# Shaping a nanobody against an anti-sigma factor antagonist

The target is an anti-sigma factor antagonist from Ruminococcus, or possibly one domain of it.

Target sequence: MIQIKTCGSLTIARLSGELDHHSARMMRTEIDRELSEKHPSRLVLDFSAVTFMDSSGIGLIMGRYKIMNGYGGNIIIAAPPAYIKKVLHLAGIDRLAAITDNFTEKEADDIEQTTPQTT

Starting nanobody (VHH, 126 residues): QVQLQESGGGLVQAGGSLRLSCAASGGTSGILTYAWFRQAPGKAREFAAGIILILDTTDYEDSVKGRFTISRDNAKNTMYLQMNSLKPEDTAVYYCAASNGVPVRFHPYSESGFYWGKGTQVTVSS

Modelled complex:
């Protein structure tokens, strides 16, 4: 499933469960709605609770990269599980997005300290 | 559509060996993961061995580690399970499974995203 939170210029989309063709369609719809409404400078895709990924997961990342890059924003892939992280590297995702293991604690704190999003 | 055909099952004495084969056909170019599952009489299907092809990484259920080896023949689109030092507890129907995705772990596993073979019986006599 997906949980999305925007604070200031940072949007965090936490992905959970299986990232397959069906779930990816639902997730990108929700992410794209938030991006169009909030227009953040950074999008974080938090993979820490992902349990399975097929090629739809690569497509989700690539599509959001194109959206963010189109208006000068950046995309970050946070905390992918070991096998998923290796697949992302083989697919060349690290050329498009920063991949980090240490995002969630520090970035979550930063979000809580910024103005709450109501729009 | 991916089709999987297991072979190599049969009757073997405890301490013996068998090699199972899984031949994949039809639309196999997108397969990233193969696994062997087994189902003993009256029990739920459980993971035995798996391989993530793109990562060349294998994993095994604890009860078969050191006795079972999963491998592949790229030229034949065939996955193998070498089973050594067989025990009566290994008696089960063995299923080959394939997926276009990568699980974070093989157990606990999700059945979604897997294509399944029809299974092959392995019987280990004491």
């Amino acid at each position: 499933m997906i949980q999305i939170k925007t604070c200031g210029s940072l949007t965090i989309a936490r992905l959970s469960g299986e990232l397959d063709h069906h779930s990816a369609r639902m997730m990108r719809t929700e992410i794209d709605r938030e991006l169009s409404e909030k227009h953040p400078s950074r999008l974080v895709l938090d993979f820490s609770a992902v349990t399975f990924m097929d090629s739809s997961g690569i497509g989700l990342i690539m599509g959001r990269y194109k959206i963010m890059n189109g208006y000068g924003g950046n995309i970050i892939i946070a905390a992918p599980p070991a096998y998923i992280k290796k697949v992302l590297h083989l697919a060349g995702i690290d050329r498009l997005a920063a991949i980090t293991d240490n995002f969630t604690e520090k970035e979550a704190d930063d979000i809580e300290q910024t103005t709450p999003q109501t729009t | 559509q991916v089709q999987l055909q297991e072979s190599g099952g049969g009757l073997v004495q405890a301490g013996g060996s068998l090699r199972l084969s899984c031949a994949a056909s039809g639309g196999t170019s997108g397969i990233l993961t193969y696994a062997w599952f087994r189902q003993a009489p009256g029990k739920a299907r459980e993971f035995a061995a798996g391989i993530i092809l793109i990562l060349d990484t294998t994993d095994y259920e604890d009860s078969v580690k050191g006795r079972f080896t999963i491998s592949r023949d790229n030229a034949k689109n065939t996955m193998y399970l070498q089973m050594n030092s067989l025990k009566p507890e290994d008696t089960a129907v063995y299923y080959c499974a394939a997926s276009n995705g990568v699980p974070v772990r093989f157990h606990p596993y999700s059945e979604s995203g897997f294509y399944w073979g029809k299974g092959t019986q392995v019987t280990v006599s004491s």

Numbering runs sequentially along each chain, without an antibody scheme. Every structure and binding outcome here comes from computation, and none from experiment.

The site on the target combines a largely hydrophobic helical face (Tyr83, Ile84, Lys86, Val87, Leu90) with loop residues Glu18, Val50 through Asp54, and Pro81. The nanobody's CDR2 loop rests on the helix, while its CDR3 loop forms backbone hydrogen bonds with target Thr51 and Met53. Each step mutates the best nanobody so far, the incumbent.

## Step 1: Ile52→Asn + Val104→Ile

How should we rate this pair against the starting design?

Result: A large predicted downgrade.

In the incumbent, CDR2 Ile52 lies against target Tyr83, and CDR3 Val104 bonds to the backbone of target Thr51 while touching Pro81. The variant has no reliable bound arrangement. Polar asparagine may spoil a hydrophobic contact, or isoleucine may crowd the paired backbones.

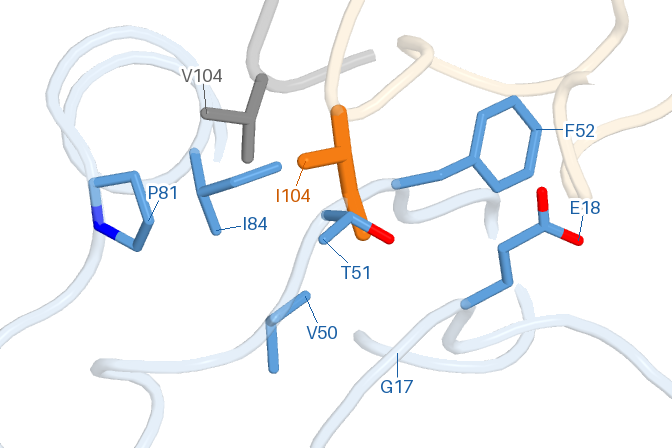
Val104→Ile overlaid on the incumbent's pose, with the old side chain gray, the new one orange and target residues, including Thr51, Pro81 and Ile84, blue. Only one of the repeated predictions is pictured each time, with dashes for its possible hydrogen bonds; the text counts only contacts that most of the models share.

## Step 2: Gly101→Ile

How does binding shift, if at all, with isoleucine here?

Result: Predicted binding shifts sharply downward.

Gly101 in CDR3 only grazes target Phe52, Met53 and Asp54, yet the variant cannot be placed with confidence. Glycine may allow a close approach or a backbone bend that isoleucine hinders.

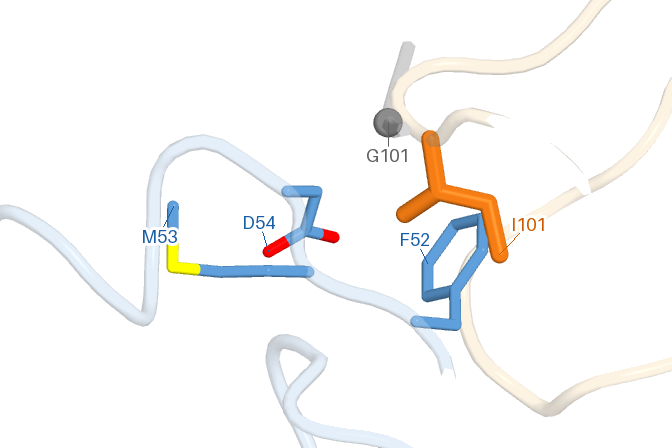
Gly101→Ile overlaid on the incumbent's pose beside target Phe52, Met53 and Asp54.

## Step 3: Gly101→Val

Which way does affinity move with valine instead?

Result: Far downward, by prediction.

Glycine's light contacts again give way to an uncertain placement. Valine is smaller than isoleucine, but both branch close to the backbone, which may be too restrictive here.

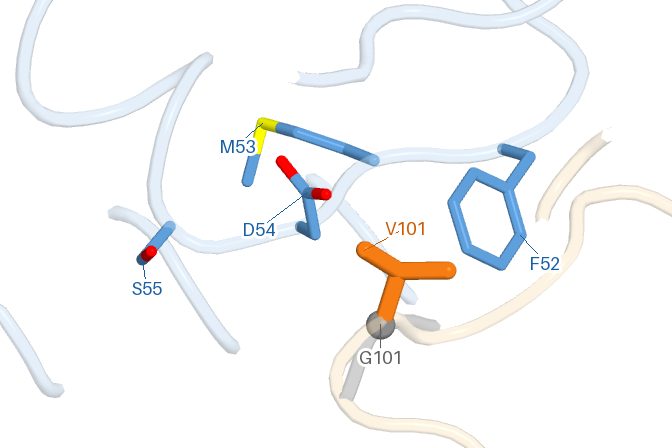
Gly101→Val overlaid on the incumbent's pose beside target Phe52 through Ser55.

## Step 4: Pro103→Glu + Ser112→Ala

What do these CDR3 mutations do to affinity?

Result: They greatly reduce predicted affinity.

Binder Pro103 skims target Thr51, Phe52 and Tyr83, and binder Ser112 hydrogen-bonds to target Glu18. No dependable complex emerges for the variant. Glutamate brings charge near aromatic rings and alanine lacks serine's hydroxyl, so either could be responsible.

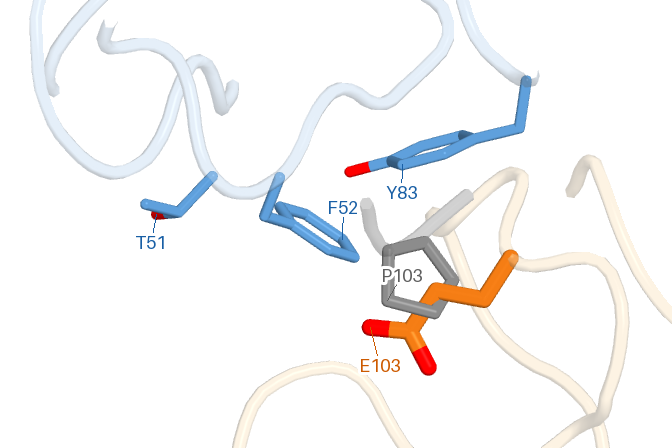
Pro103→Glu with target Thr51, Phe52 and Tyr83.

## Step 5: Val104→Trp + Ser112→Lys

What happens to affinity when both side chains grow?

Result: Computed affinity falls steeply.

Valine's fit against target Thr51 and Pro81 and serine's bond to target Glu18 give way to an unresolved interface. Lysine could in principle pair with glutamate, and tryptophan may be too bulky, but their effects cannot be separated.

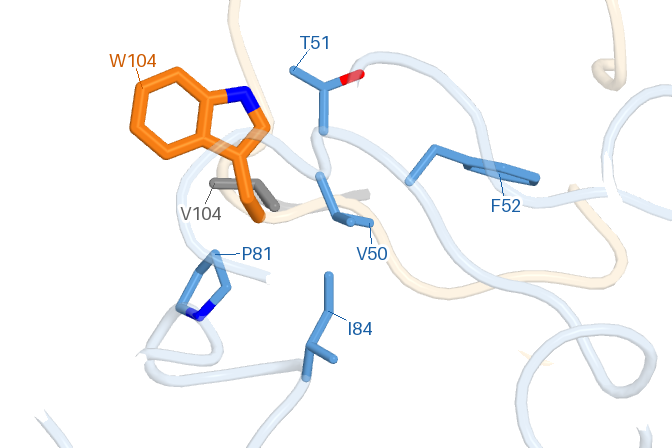
Val104→Trp with target Thr51, Phe52, Pro81 and Ile84.

## Step 6: Ile54→Leu + Asn100→Asp

Is this variant an upgrade, a downgrade or a lateral move?

Result: A large downgrade in modelled binding.

CDR2 Ile54 meets target Leu90, and CDR3 Asn100 brushes target Asp54. The variant finds no convincing position. The new aspartate might repel target Asp54, or leucine's different branching might fit the helix poorly.

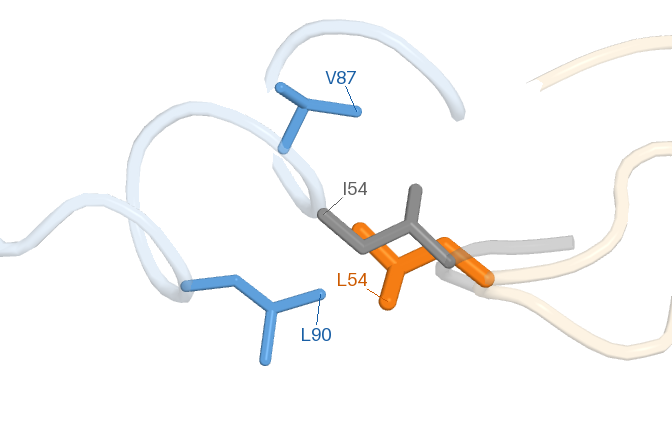
Ile54→Leu with target Val87 and Leu90.

## Step 7: Tyr34→Met + Ser99→Thr

Does binding shift with these two mutations?

Result: Predicted binding shifts upward, and both are carried forward.

In CDR3, Ser99 hardly reaches target Phe52, whereas Thr99 packs against it, plausibly through its extra methyl group. CDR1 position 34 has no steady target contact before or after, and binder Val102 loses its packing on target Ile84. Threonine offers the visible explanation, though methionine could contribute indirectly.

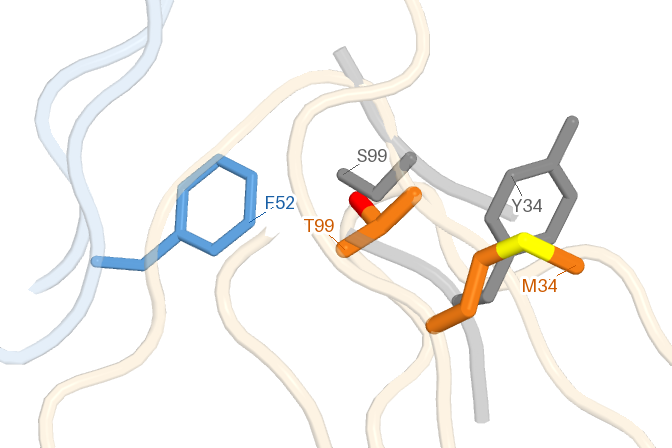
Tyr34→Met + Ser99→Thr with target Phe52.

## Step 8: His107→Lys

In which direction does this mutation move affinity?

Result: Predicted affinity stays about where it is, and the incumbent remains.

Neither side chain keeps contact with the target, which may be why this CDR3 position accepts the exchange.

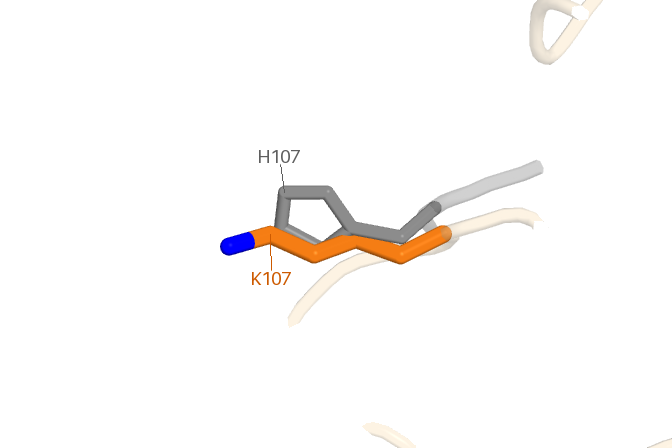
His107→Lys, with no target residue close enough to draw.

## Step 9: Phe106→Gly

What does glycine at this CDR3 position do to affinity?

Result: It severely reduces computed affinity.

Binder Phe106 touches target Tyr83 only lightly, but without it the nanobody has no trustworthy placement. The ring may support the loop's shape, a role glycine could not fill.

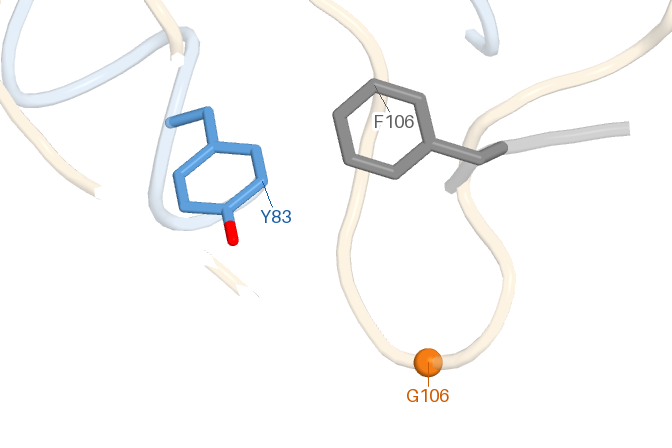
Phe106→Gly overlaid on the incumbent's pose beside target Tyr83.

## Step 10: Thr57→Ala + Ser112→Leu

What happens to affinity when this pair is introduced?

Result: Predicted affinity holds roughly steady, and neither mutation is kept.

In CDR2, alanine retains only a trace of threonine's packing on target Tyr83. In CDR3, leucine trades the hydrogen bond to target Glu18 for faint contacts with Glu18 and Phe52. That bond appears dispensable, although opposing effects could be cancelling.

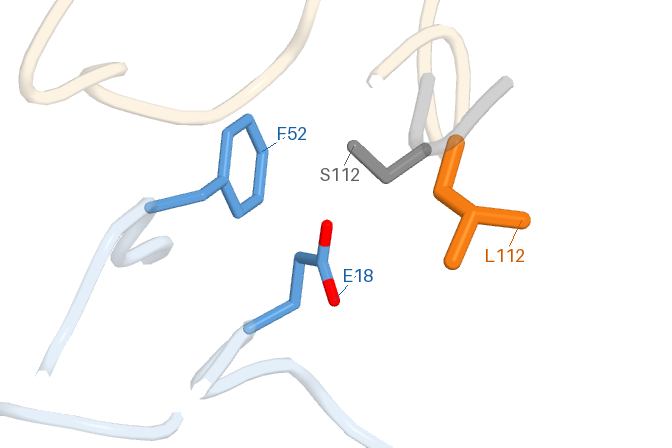
Ser112→Leu with target Glu18 and Phe52.

## Step 11: Phe106→Ile

How does this variant rate against the incumbent?

Result: It is a major predicted downgrade.

The ring's glancing contact with target Tyr83 gives way to an uncertain binding mode. Isoleucine is also hydrophobic, so that property alone seems insufficient here.

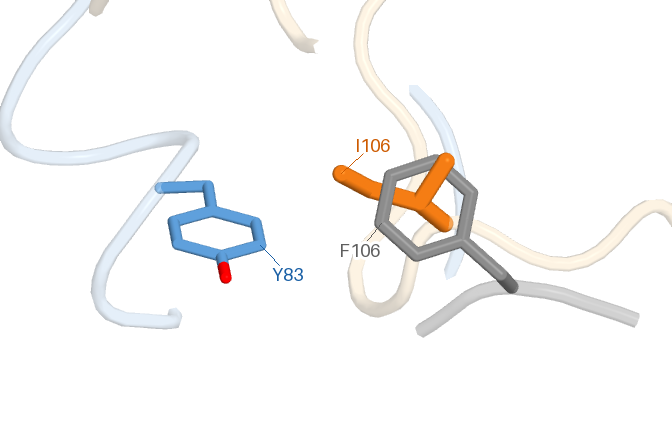
Phe106→Ile with target Tyr83.

## Step 12: Phe106→Leu

How does binding shift, if at all, with leucine instead?

Result: Modelled binding shifts downward, though less than with glycine or isoleucine.

Leucine grazes target Tyr83 just as phenylalanine does, so the contacts do not explain the loss. Branching farther from the backbone than isoleucine, it may be a partial substitute for the ring.

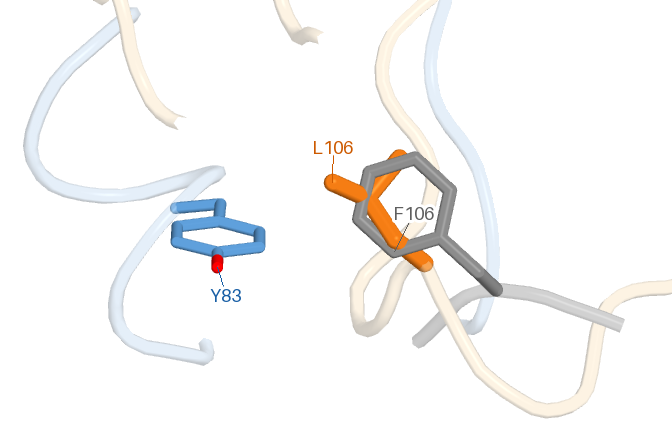
Phe106→Leu with target Tyr83.

## Step 13: Ile52→Leu + Phe106→Ile

Where does affinity go with this combination?

Result: Far downward, as computed.

Both original residues meet target Tyr83, Ile52 firmly and Phe106 lightly, and the variant cannot be positioned reliably. Since Phe106→Ile does similar damage alone, we learn little about Ile52→Leu.

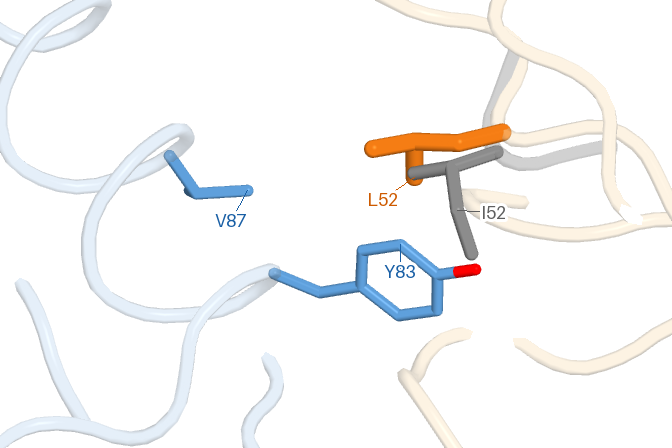
Ile52→Leu overlaid on the incumbent's pose beside target Tyr83 and Val87.

## Step 14: Ser112→Leu + Gly113→Phe

What do these neighbouring CDR3 mutations do to affinity?

Result: They raise predicted affinity, and both join the incumbent.

Leu112 replaces the hydrogen bond to target Glu18 with packing against Glu18 and Phe52. Binder Phe113 makes no lasting target contact, but binder Phe114 now also settles on target Phe52. Because the same leucine makes only faint contacts in step 10, Phe113 may help by reshaping the loop, although neither mutation is tested alone.

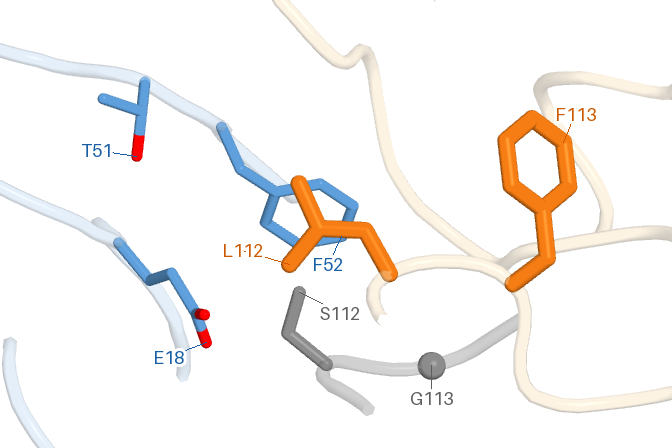
Ser112→Leu + Gly113→Phe with target Glu18, Thr51 and Phe52.

## Step 15: Thr57→Ser + Phe114→Val

What happens to affinity when both side chains shrink?

Result: Expected affinity holds about steady, so the incumbent stays.

Binder position 57 goes from packing on target Tyr83 to skimming Tyr83 and Lys86, and position 114 loses its contact with target Phe52. Neither packing contact seems essential.

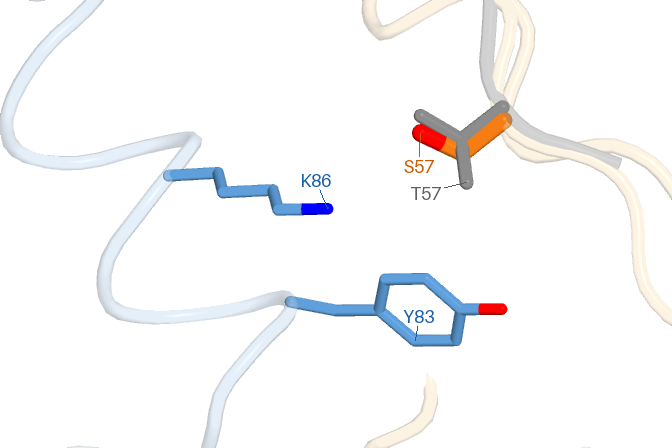
Thr57→Ser with target Tyr83 and Lys86.

## Step 16: Ile31→Thr + Leu112→Ser

Should this pair rank above, below or level with the incumbent?

Result: Below, a predicted downgrade.

The restored Ser112 still packs on target Phe52, but loses leucine's contact with target Glu18 without regaining the hydrogen bond. This suggests leucine is useful here. CDR1 position 31 has no stable target contact either way, though an indirect effect remains possible.

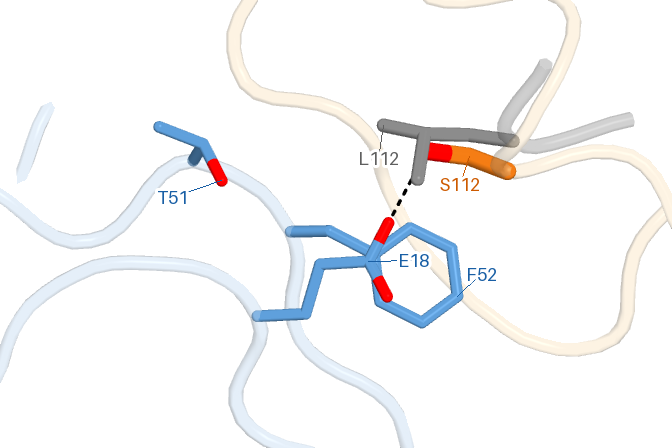
Leu112→Ser with target Glu18, Thr51 and Phe52.

## Step 17: Pro103→Ile

Does replacing this CDR3 proline shift binding?

Result: Predicted binding shifts downward.

By now binder Pro103 lies snugly against target Phe52, and isoleucine does too, leaving the loss unexplained by contacts. Proline's ring may help hold the adjacent backbone in position for hydrogen bonding.

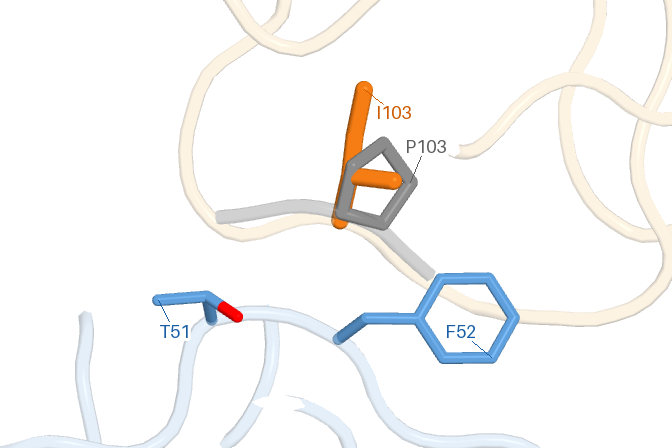
Pro103→Ile with target Thr51 and Phe52.

## Step 18: Pro108→Gly

Which way does affinity move when this CDR3 proline is replaced?

Result: Upward, by prediction, and the mutation is kept.

Neither residue contacts the target steadily, but binder Phe106 now packs against target Tyr83. Glycine's freer backbone may let the loop bring the two rings together.

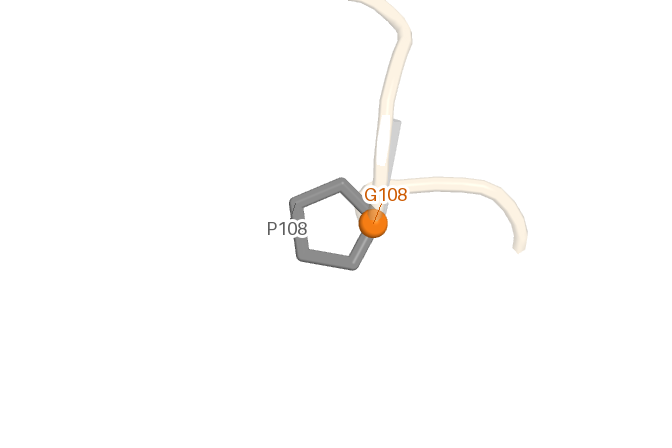
Pro108→Gly, with no target residue near enough to show.

## The final design and what the target wants

The best design carries Tyr34→Met + Ser99→Thr + Pro108→Gly + Ser112→Leu + Gly113→Phe. Its predicted binding is far better than the starting design's, and its interface is modelled with confidence.

Final sequence: QVQLQESGGGLVQAGGSLRLSCAASGGTSGILTMAWFRQAPGKAREFAAGIILILDTTDYEDSVKGRFTISRDNAKNTMYLQMNSLKPEDTAVYYCAATNGVPVRFHGYSELFFYWGKGTQVTVSS

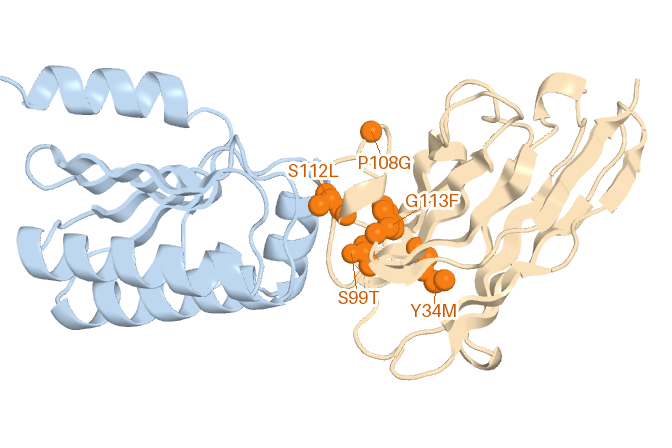
The final complex, with the target pale blue, the binder pale orange and the side chains that differ from the start as orange spheres.

The predictions favor hydrophobic packing around two target rings, Tyr83 and Phe52. Binder Ile52, Leu55, Val102 and Phe106 surround the first, while binder Ile54 and Leu55 extend along the helix to cover target Lys86, Val87 and Leu90. Binder Thr99, Pro103, Leu112 and Phe114 gather on the second, and binder Tyr109 rests on target Thr51.

Between these patches, binder Val102 and Val104 form backbone hydrogen bonds with target Met53 and Thr51 respectively, and both touch target Ile84 in the final model. Around them, the predictions favor glycine at binder positions 101 and 108, proline at 103 and phenylalanine at 106, probably in part for loop shape. Positions 57, 107 and 114 appear more tolerant.

The clearest things to avoid are branched side chains at 101, isoleucine at 103 and loss of the ring at 106. A polar residue at 52, acids at 100 or 103 and extra bulk at 104 also look unfavorable in the predictions, though that evidence comes only from paired mutations.